Engineer: How does a binder cover exposed hydrophobic side chains when charged groups of both signs lie right beside them? That is the problem at this site on a bacterial polymerase nucleotidyl transferase domain-containing protein.

The target is: MTFKKPCDNGPICLFYTMFNKDDILSILKNNSEILRRDYHVQKIGLFGSCARNEQRSGSDVDILVEFDFSIENIFEVKSKLRKYLSEQFGCEVDLCRIKYLKPYAREIVLREAIYAV

The starting minibinder, 73 residues long, is: PPPLSEEELEEILDLLVREAQFYYKYGIDFEELREELEQNNISIEAFLDHLEKSGAENKEEVIKAVEEFFEQN

Predicted starting complex, target first:
Amino acid sequence: MTFKKPCDNGPICLFYTMFNKDDILSILKNNSEILRRDYHVQKIGLFGSCARNEQRSGSDVDILVEFDFSIENIFEVKSKLRKYLSEQFGCEVDLCRIKYLKPYAREIVLREAIYAV
Amino acid sequence: PPPLSEEELEEILDLLVREAQFYYKYGIDFEELREELEQNNISIEAFLDHLEKSGAENKEEVIKAVEEFFEQN
Repeated sequence: MTFKKPCDNGPICLFYTMFNKDDILSILKNNSEILRRDYHVQKIGLFGSCARNEQRSGSDVDILVEFDFSIENIFEVKSKLRKYLSEQFGCEVDLCRIKYLKPYAREIVLREAIYAV
Repeated sequence: PPPLSEEELEEILDLLVREAQFYYKYGIDFEELREELEQNNISIEAFLDHLEKSGAENKEEVIKAVEEFFEQN
């Protein structure tokens, strides 16, 4: 349900039918200090259907992430980050760490990836 | 802190099954899945049992890929 149009310089536009890639990148960029400080994020970007403008209502948002080297419990850090981003985007989020992409998948994914930080 | 409830454990398993399907879809290595299972004290057998019961359309393919990774690593 929508009662307010998105705008370029407004707060998060919570009421349009789905976020596009520009909305997601803006959220990531606007929260970059929190991501670095509280979630150990060094790099973060968008890939998958949303990066290709092929998302449908209810689509997952596929996120590439690189953490700094201080992480001891990857499950805990990823769980907190995924929940935070899901709340910001209003949809499910999948996280991929760049180093675990197999070589041929790496070429495909990184070609379409759009980094916000 | 109290031990994880059955509901909390099921939520973790659902999340890890979702991650395994995502990793399979994009050709992502399962090493991080192994780390996460270890960090939650979940055996590979318990994880695969939950995946089998999940009803995912591609579960047989994901199970095979995970089994192959864990046998070689």

Analyst: The binder meets it with two helices and the loop between them. Every structure and outcome here comes from computer prediction, with no laboratory measurement behind it. Residues we name up to position 40 are the binder's, and those from 47 onward are the target's. Each design is built on, and compared with, the best so far: the incumbent.

Engineer: What about F to V at position 22, I to N at position 28 and E to F at position 32?

Analyst: F22, in the first helix, covers F47, D62, D94, L95 and C96. I28, in the loop, touches C96, Y100 and L101, while E32, in the second helix, forms salt bridges with K78 and R97. Predicted affinity is much lower. The binder shifts, V22 reaches only D94 and C96, N28 disengages and F32 keeps just Y100. Lost packing and charge pairing probably both contribute.

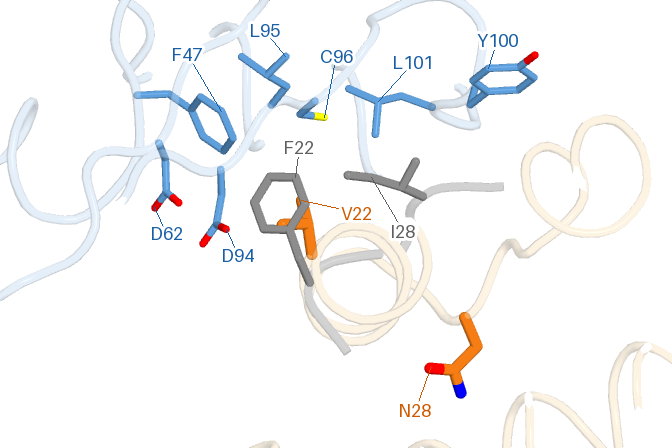
F to V at position 22 and I to N at position 28, old side chains gray and new orange, with target residues including F47, C96 and Y100 blue. Each close-up shows one of several predicted models, with close polar atoms joined by dashes; the text counts only contacts that most of the models share.

Engineer: And L to I at position 15, F to H at position 22 and E to M at position 31?

Analyst: L15 rests against F75 and R82, F22 against the patch around C96, and E31 against Y100. Computed binding goes down. I15 keeps only F75, M31 stays on Y100, and H22 hydrogen-bonds to D62 and touches D94. The new bond may not repay the lost packing.

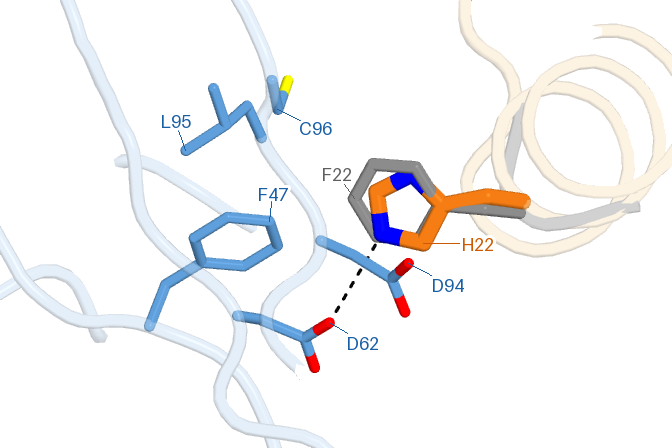
F to H at position 22, with target F47, D62 and D94.

Engineer: How about F to W at position 22, D to E at position 29 and E to A at position 35?

Analyst: F22 sits on its patch, D29 shares a backbone hydrogen bond with Y100, and E35 only grazes the target. This is a far poorer predicted binder, with no reliable placement. Tryptophan may be too bulky, but there are no contacts to confirm that.

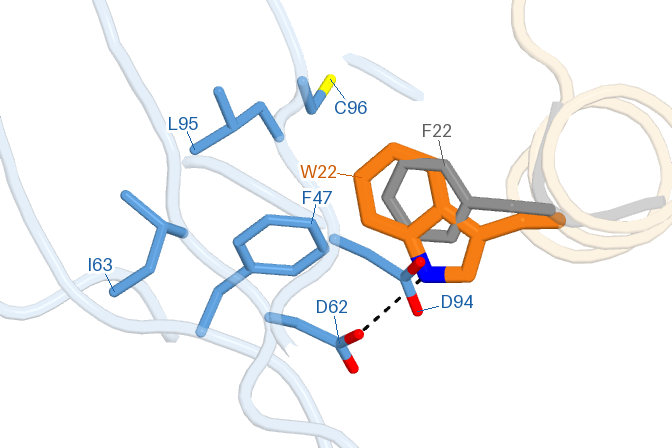
F to W at position 22, with target F47, D62 and C96.

Engineer: Take E to Q at position 19, F to M at position 22 and E to R at position 32.

Analyst: E19 and E32 both pair with K78, and F22 lies across D94 to C96. The combination is predicted to be severely damaging, and the binding arrangement is uncertain. Neutralizing one acid and reversing the other plausibly leaves K78 poorly partnered.

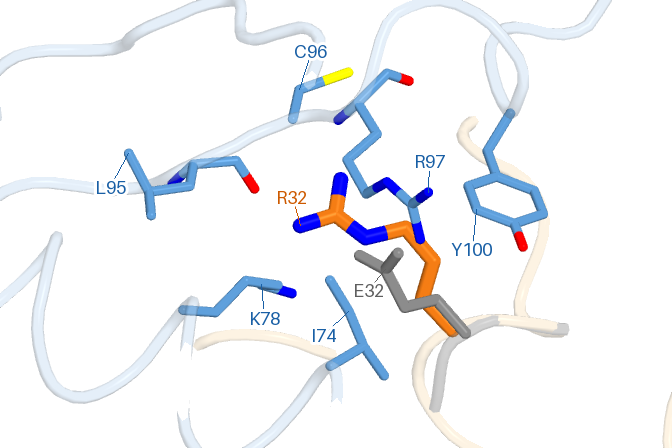
E to R at position 32, laid onto the earlier design's pose, with target K78, R97 and Y100.

Engineer: What of L to W at position 16, E to P at position 32 and E to L at position 36?

Analyst: L16 and E36 contact F75, and both glutamates pair with K78. Computed binding falls sharply, and no dependable complex emerges. Both acids are gone, and proline, lacking a backbone amide hydrogen, may also disrupt the helix.

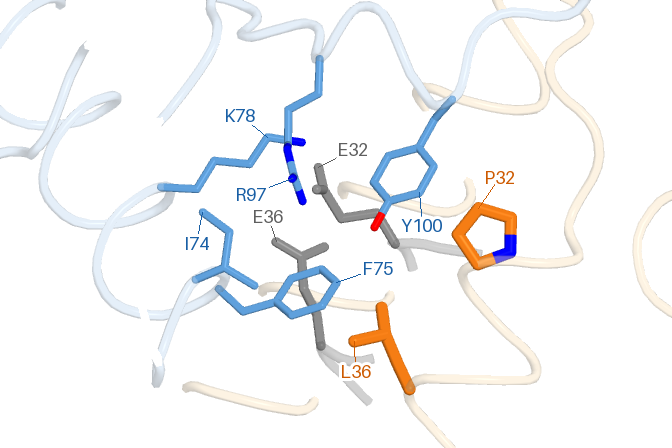
E to P at position 32 and E to L at position 36, with target F75, K78 and R97.

Engineer: And I to M at position 28, Q to R at position 39 and N to M at position 40?

Analyst: I28 touches C96, Y100 and L101, Q39 hydrogen-bonds to the backbone of I74 and F75, and N40 leans on F75. These substitutions are expected to hurt greatly. The methionines keep the old partners, but R39 loses the backbone bonds, and F22 and E32 shed some packing. Arginine's side chain cannot accept hydrogen bonds from backbone amides, which may be part of the cost.

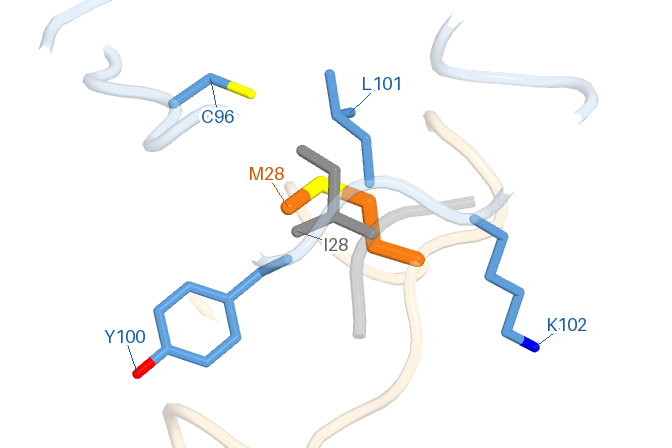
I to M at position 28, with target C96, Y100 and L101.

Engineer: Consider R to M at position 18, F to H at position 22 and D to E at position 29.

Analyst: R18 forms salt bridges with D60 and D94, F22 packs alongside, and D29 holds Y100. Predicted affinity is far lower. The model cannot place this binder convincingly, so blaming the removed charge or the changed ring is conjecture.

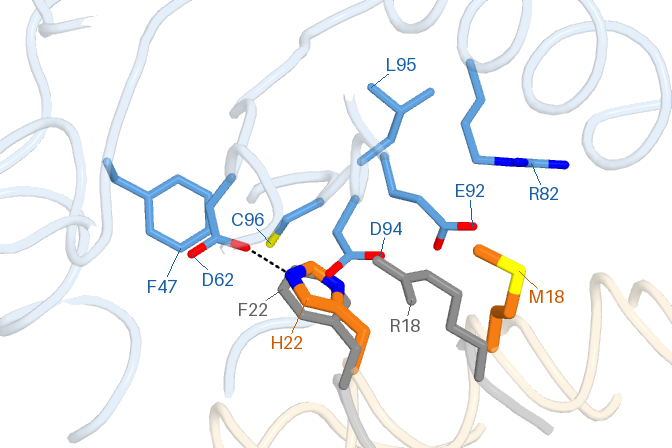
F to H at position 22 and R to M at position 18, with target D62, E92 and D94.

Engineer: What about E to D at position 32, E to A at position 35 and E to K at position 36?

Analyst: E32 pairs with K78 and R97, E36 pairs with K78, and E35 is peripheral. The set is predicted to be very damaging, leaving no trustworthy geometry. A lysine facing K78 probably replaces attraction with repulsion.

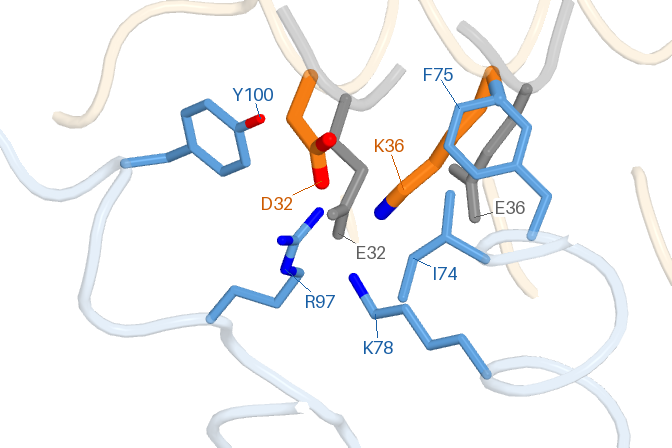
E to D at position 32 and E to K at position 36, with target F75, K78 and R97.

Engineer: And D to E at position 29, E to D at position 36 and N to Q at position 40?

Analyst: D29 bonds to Y100's backbone, E36 pairs with K78, and both E36 and N40 touch F75. This is a poorer predicted binder. D36 and Q40 preserve their contacts, but E29 leaves Y100 for K102, I28 leaves C96, and Y23 loses its hydrogen bond to K78. A less well seated loop may contribute.

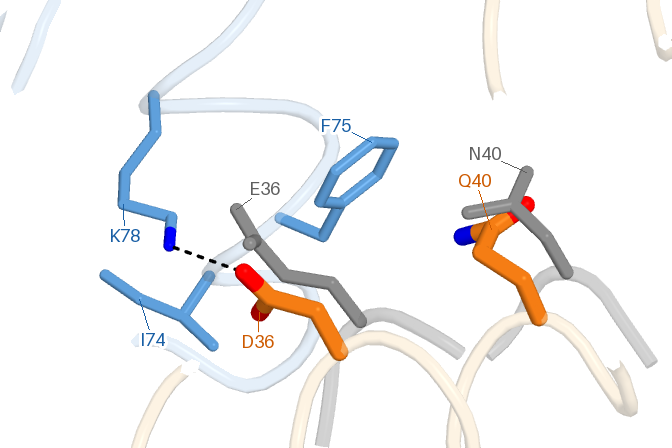
E to D at position 36 and N to Q at position 40, with target I74, F75 and K78.

Engineer: How about K to R at position 25, Q to E at position 39 and N to V at position 40?

Analyst: K25 has no lasting partner, Q39 bonds to the backbone of I74 and F75, and N40 touches F75. Predicted affinity is higher, making this the incumbent. R25 gains a salt bridge with D94, V40 stays on F75, and E39 adds a bond to E76's backbone despite their like charges. Carboxylates suit the free amides at the start of a helix, so E39 may share the credit with R25.

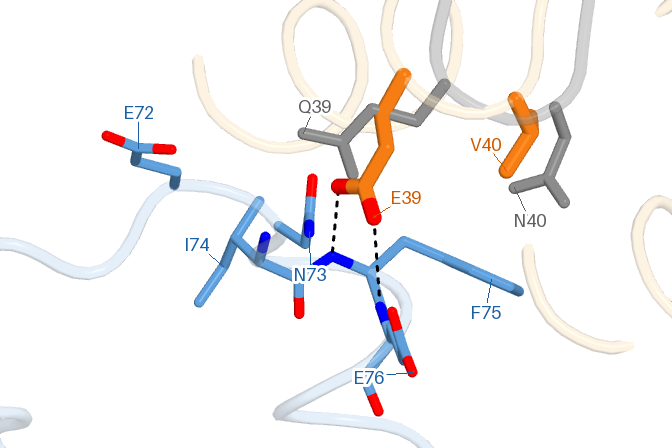
Q to E at position 39 and N to V at position 40, with target I74, F75 and E76.

Engineer: Take F to I at position 22, E to H at position 32 and E to D at position 39.

Analyst: F22 covers the C96 patch, E32 pairs with K78 and R97, and E39 holds the backbone from I74 to E76. Computed binding drops steeply, with no credible docking. All three attachments may weaken together.

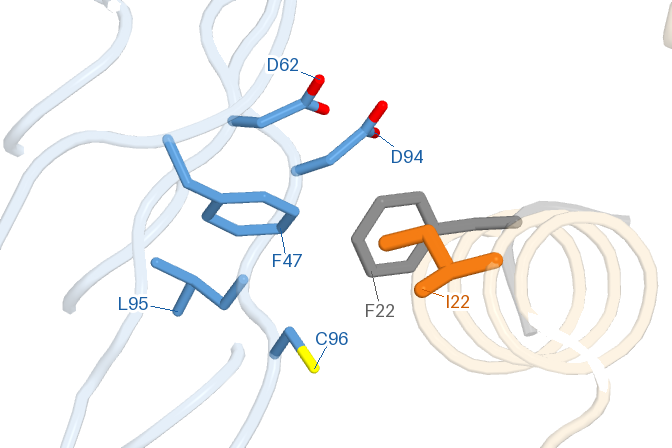
F to I at position 22, with target F47, D94 and C96.

Engineer: What of L to E at position 15, Y to V at position 26 and E to D at position 35?

Analyst: L15 now only brushes F75, S79 and R82. Y26 touches F47 and hydrogen-bonds to D62, and E35 bonds to Y100. The set is predicted to be advantageous and is carried forward. E15 settles against all three neighbors and forms a salt bridge with R82, while D35 keeps the Y100 bond. R25 also pairs with D62, and E31 with K102. These charge pairs seem to outweigh V26 losing contact and D29 losing its backbone bond.

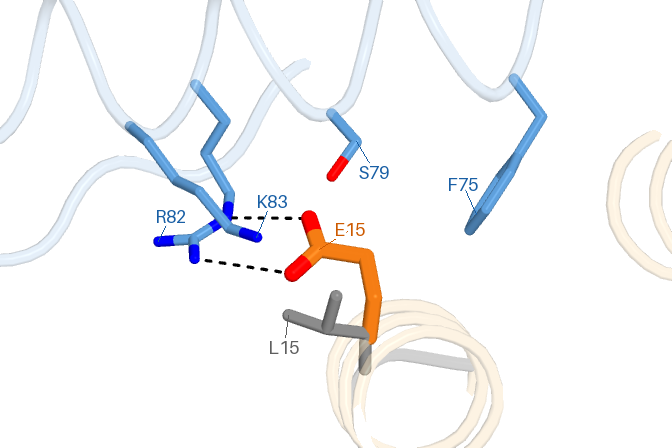
L to E at position 15, with target F75, S79 and R82.

Engineer: And L to A at position 16, F to Y at position 22 and E to D at position 31?

Analyst: L16 touches F75, F22 now covers D94, L95 and C96, and E31 meets Y100 and K102. The substitutions are predicted to be tolerated, with binding about level, so the incumbent stays. A16 and D31 keep their partners, while Y22 touches only D94 and R25 loses D62. The contacts do not explain why those losses cost so little.

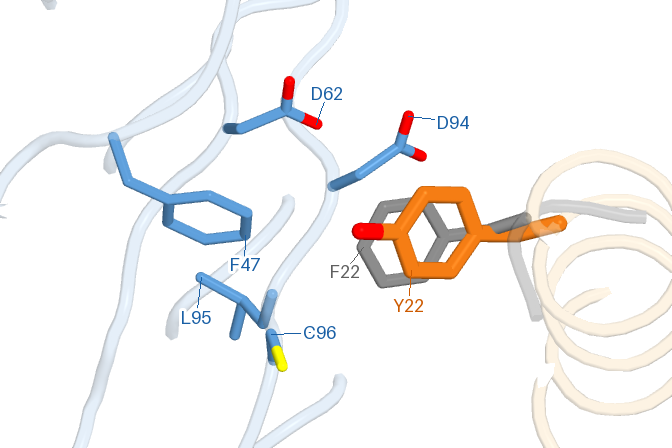
F to Y at position 22, with target D94, L95 and C96.

Engineer: Consider L to F at position 4, I to V at position 28 and E to D at position 36.

Analyst: L4 makes no consistent contact, I28 now skims C96, L101 and A105, and E36 meets F75 and K78. Computed binding goes up, and this becomes the incumbent. F4 remains unengaged, D36 keeps both partners and V28 rests on Y100. Backbone bonds form from G27 to K102 and from D29 to Y100, though E31 loses its salt bridge. The smaller valine may let the loop sit better, but its effect is not isolated.

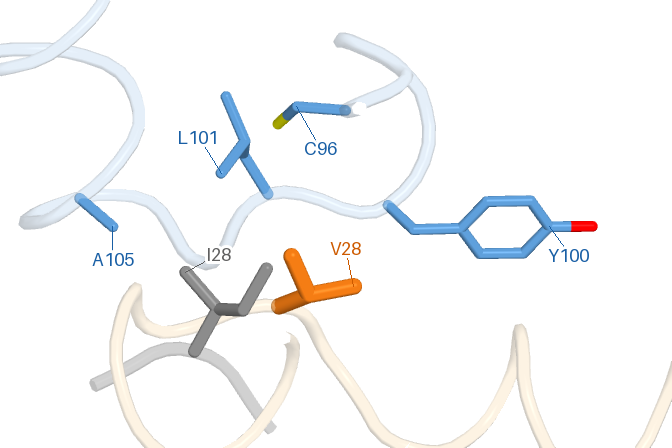
I to V at position 28, with target C96, Y100 and L101.

Engineer: What about F to W at position 22, E to Y at position 32 and D to W at position 36?

Analyst: F22 lies on D94 to C96, and both acids pair with K78. This is expected to hurt badly, and the binder's position is unresolved. Large rings probably crowd the interface while depriving K78 of partners.

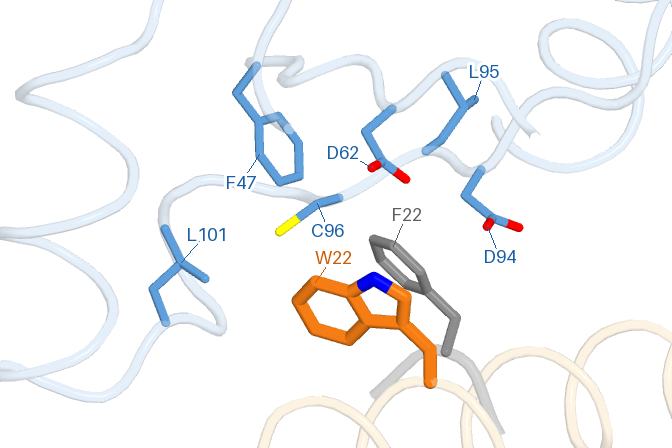
F to W at position 22, with target D94, C96 and L101.

Engineer: And E to I at position 15, E to W at position 32 and V to Y at position 40?

Analyst: E15 pairs with R82, E32 with K78, and V40 touches F75. Predicted affinity is much lower, without a reliable bound structure. Added hydrophobic bulk apparently cannot replace those salt bridges.

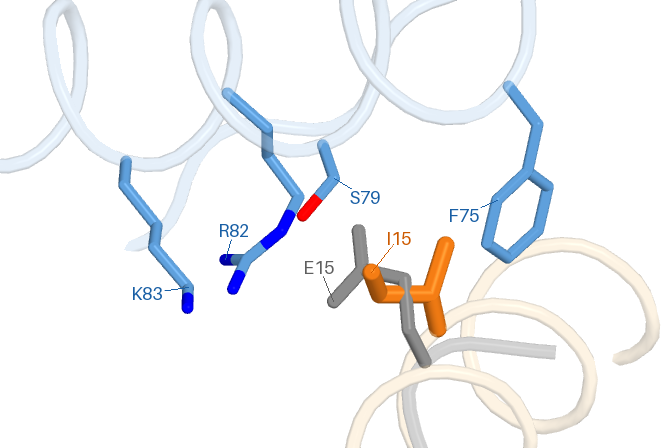
E to I at position 15, with target F75, S79 and R82.

Engineer: How about E to Q at position 15, R to K at position 25 and E to L at position 39?

Analyst: E15 pairs with R82, R25 with D62 and D94, and E39 bonds to the backbone from I74 to E76. This is a much poorer predicted binder. K25 keeps its salt bridges and adds D60, but Q15 trades its salt bridge for a hydrogen bond, and L39 hardly reaches the target. Y23 and G27 also lose hydrogen bonds. Removing the two carboxylates is the likeliest cause.

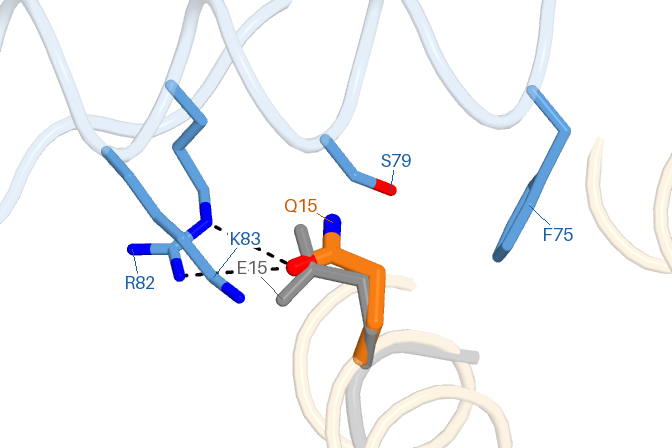
E to Q at position 15, with target F75, S79 and R82.

Engineer: Which design comes out best?

Analyst: The incumbent, a far better predicted binder than the start. It carries F4, E15, R25, V26, V28, D35, D36, E39 and V40.

Its sequence is: PPPFSEEELEEILDELVREAQFYYRVGVDFEELRDDLEEVNISIEAFLDHLEKSGAENKEEVIKAVEEFFEQN

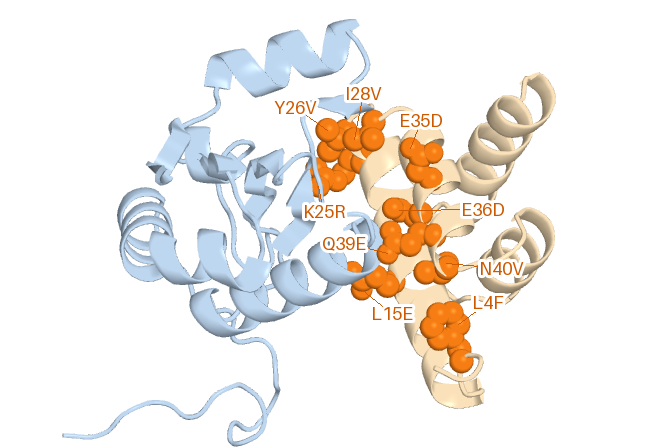
The final complex, target pale blue and binder pale orange, with side chains that differ from the start as orange spheres.

Engineer: So what does this target want from a binder?

Analyst: The predictions favor matched charges around modest hydrophobic packing. Acids at positions 19, 32 and 36 surround target K78, glutamate at 15 meets R82, and arginine at 25 meets D62 and D94. Position 39 favors a hydrogen-bond acceptor, glutamate in the best design, for the backbone from I74 to E76. I12, L16 and V40 cover F75. Position 22 suits phenylalanine, with tyrosine apparently tolerated, and valine at 28 suits a loop that bonds backbone to backbone with Y100 and K102.

The predictions disfavor replacing E32, removing the acid at 36, arginine or leucine at 39, and tryptophan, histidine or nonaromatic side chains at 22. Because the substitutions come in groups, each single-position preference remains an inference.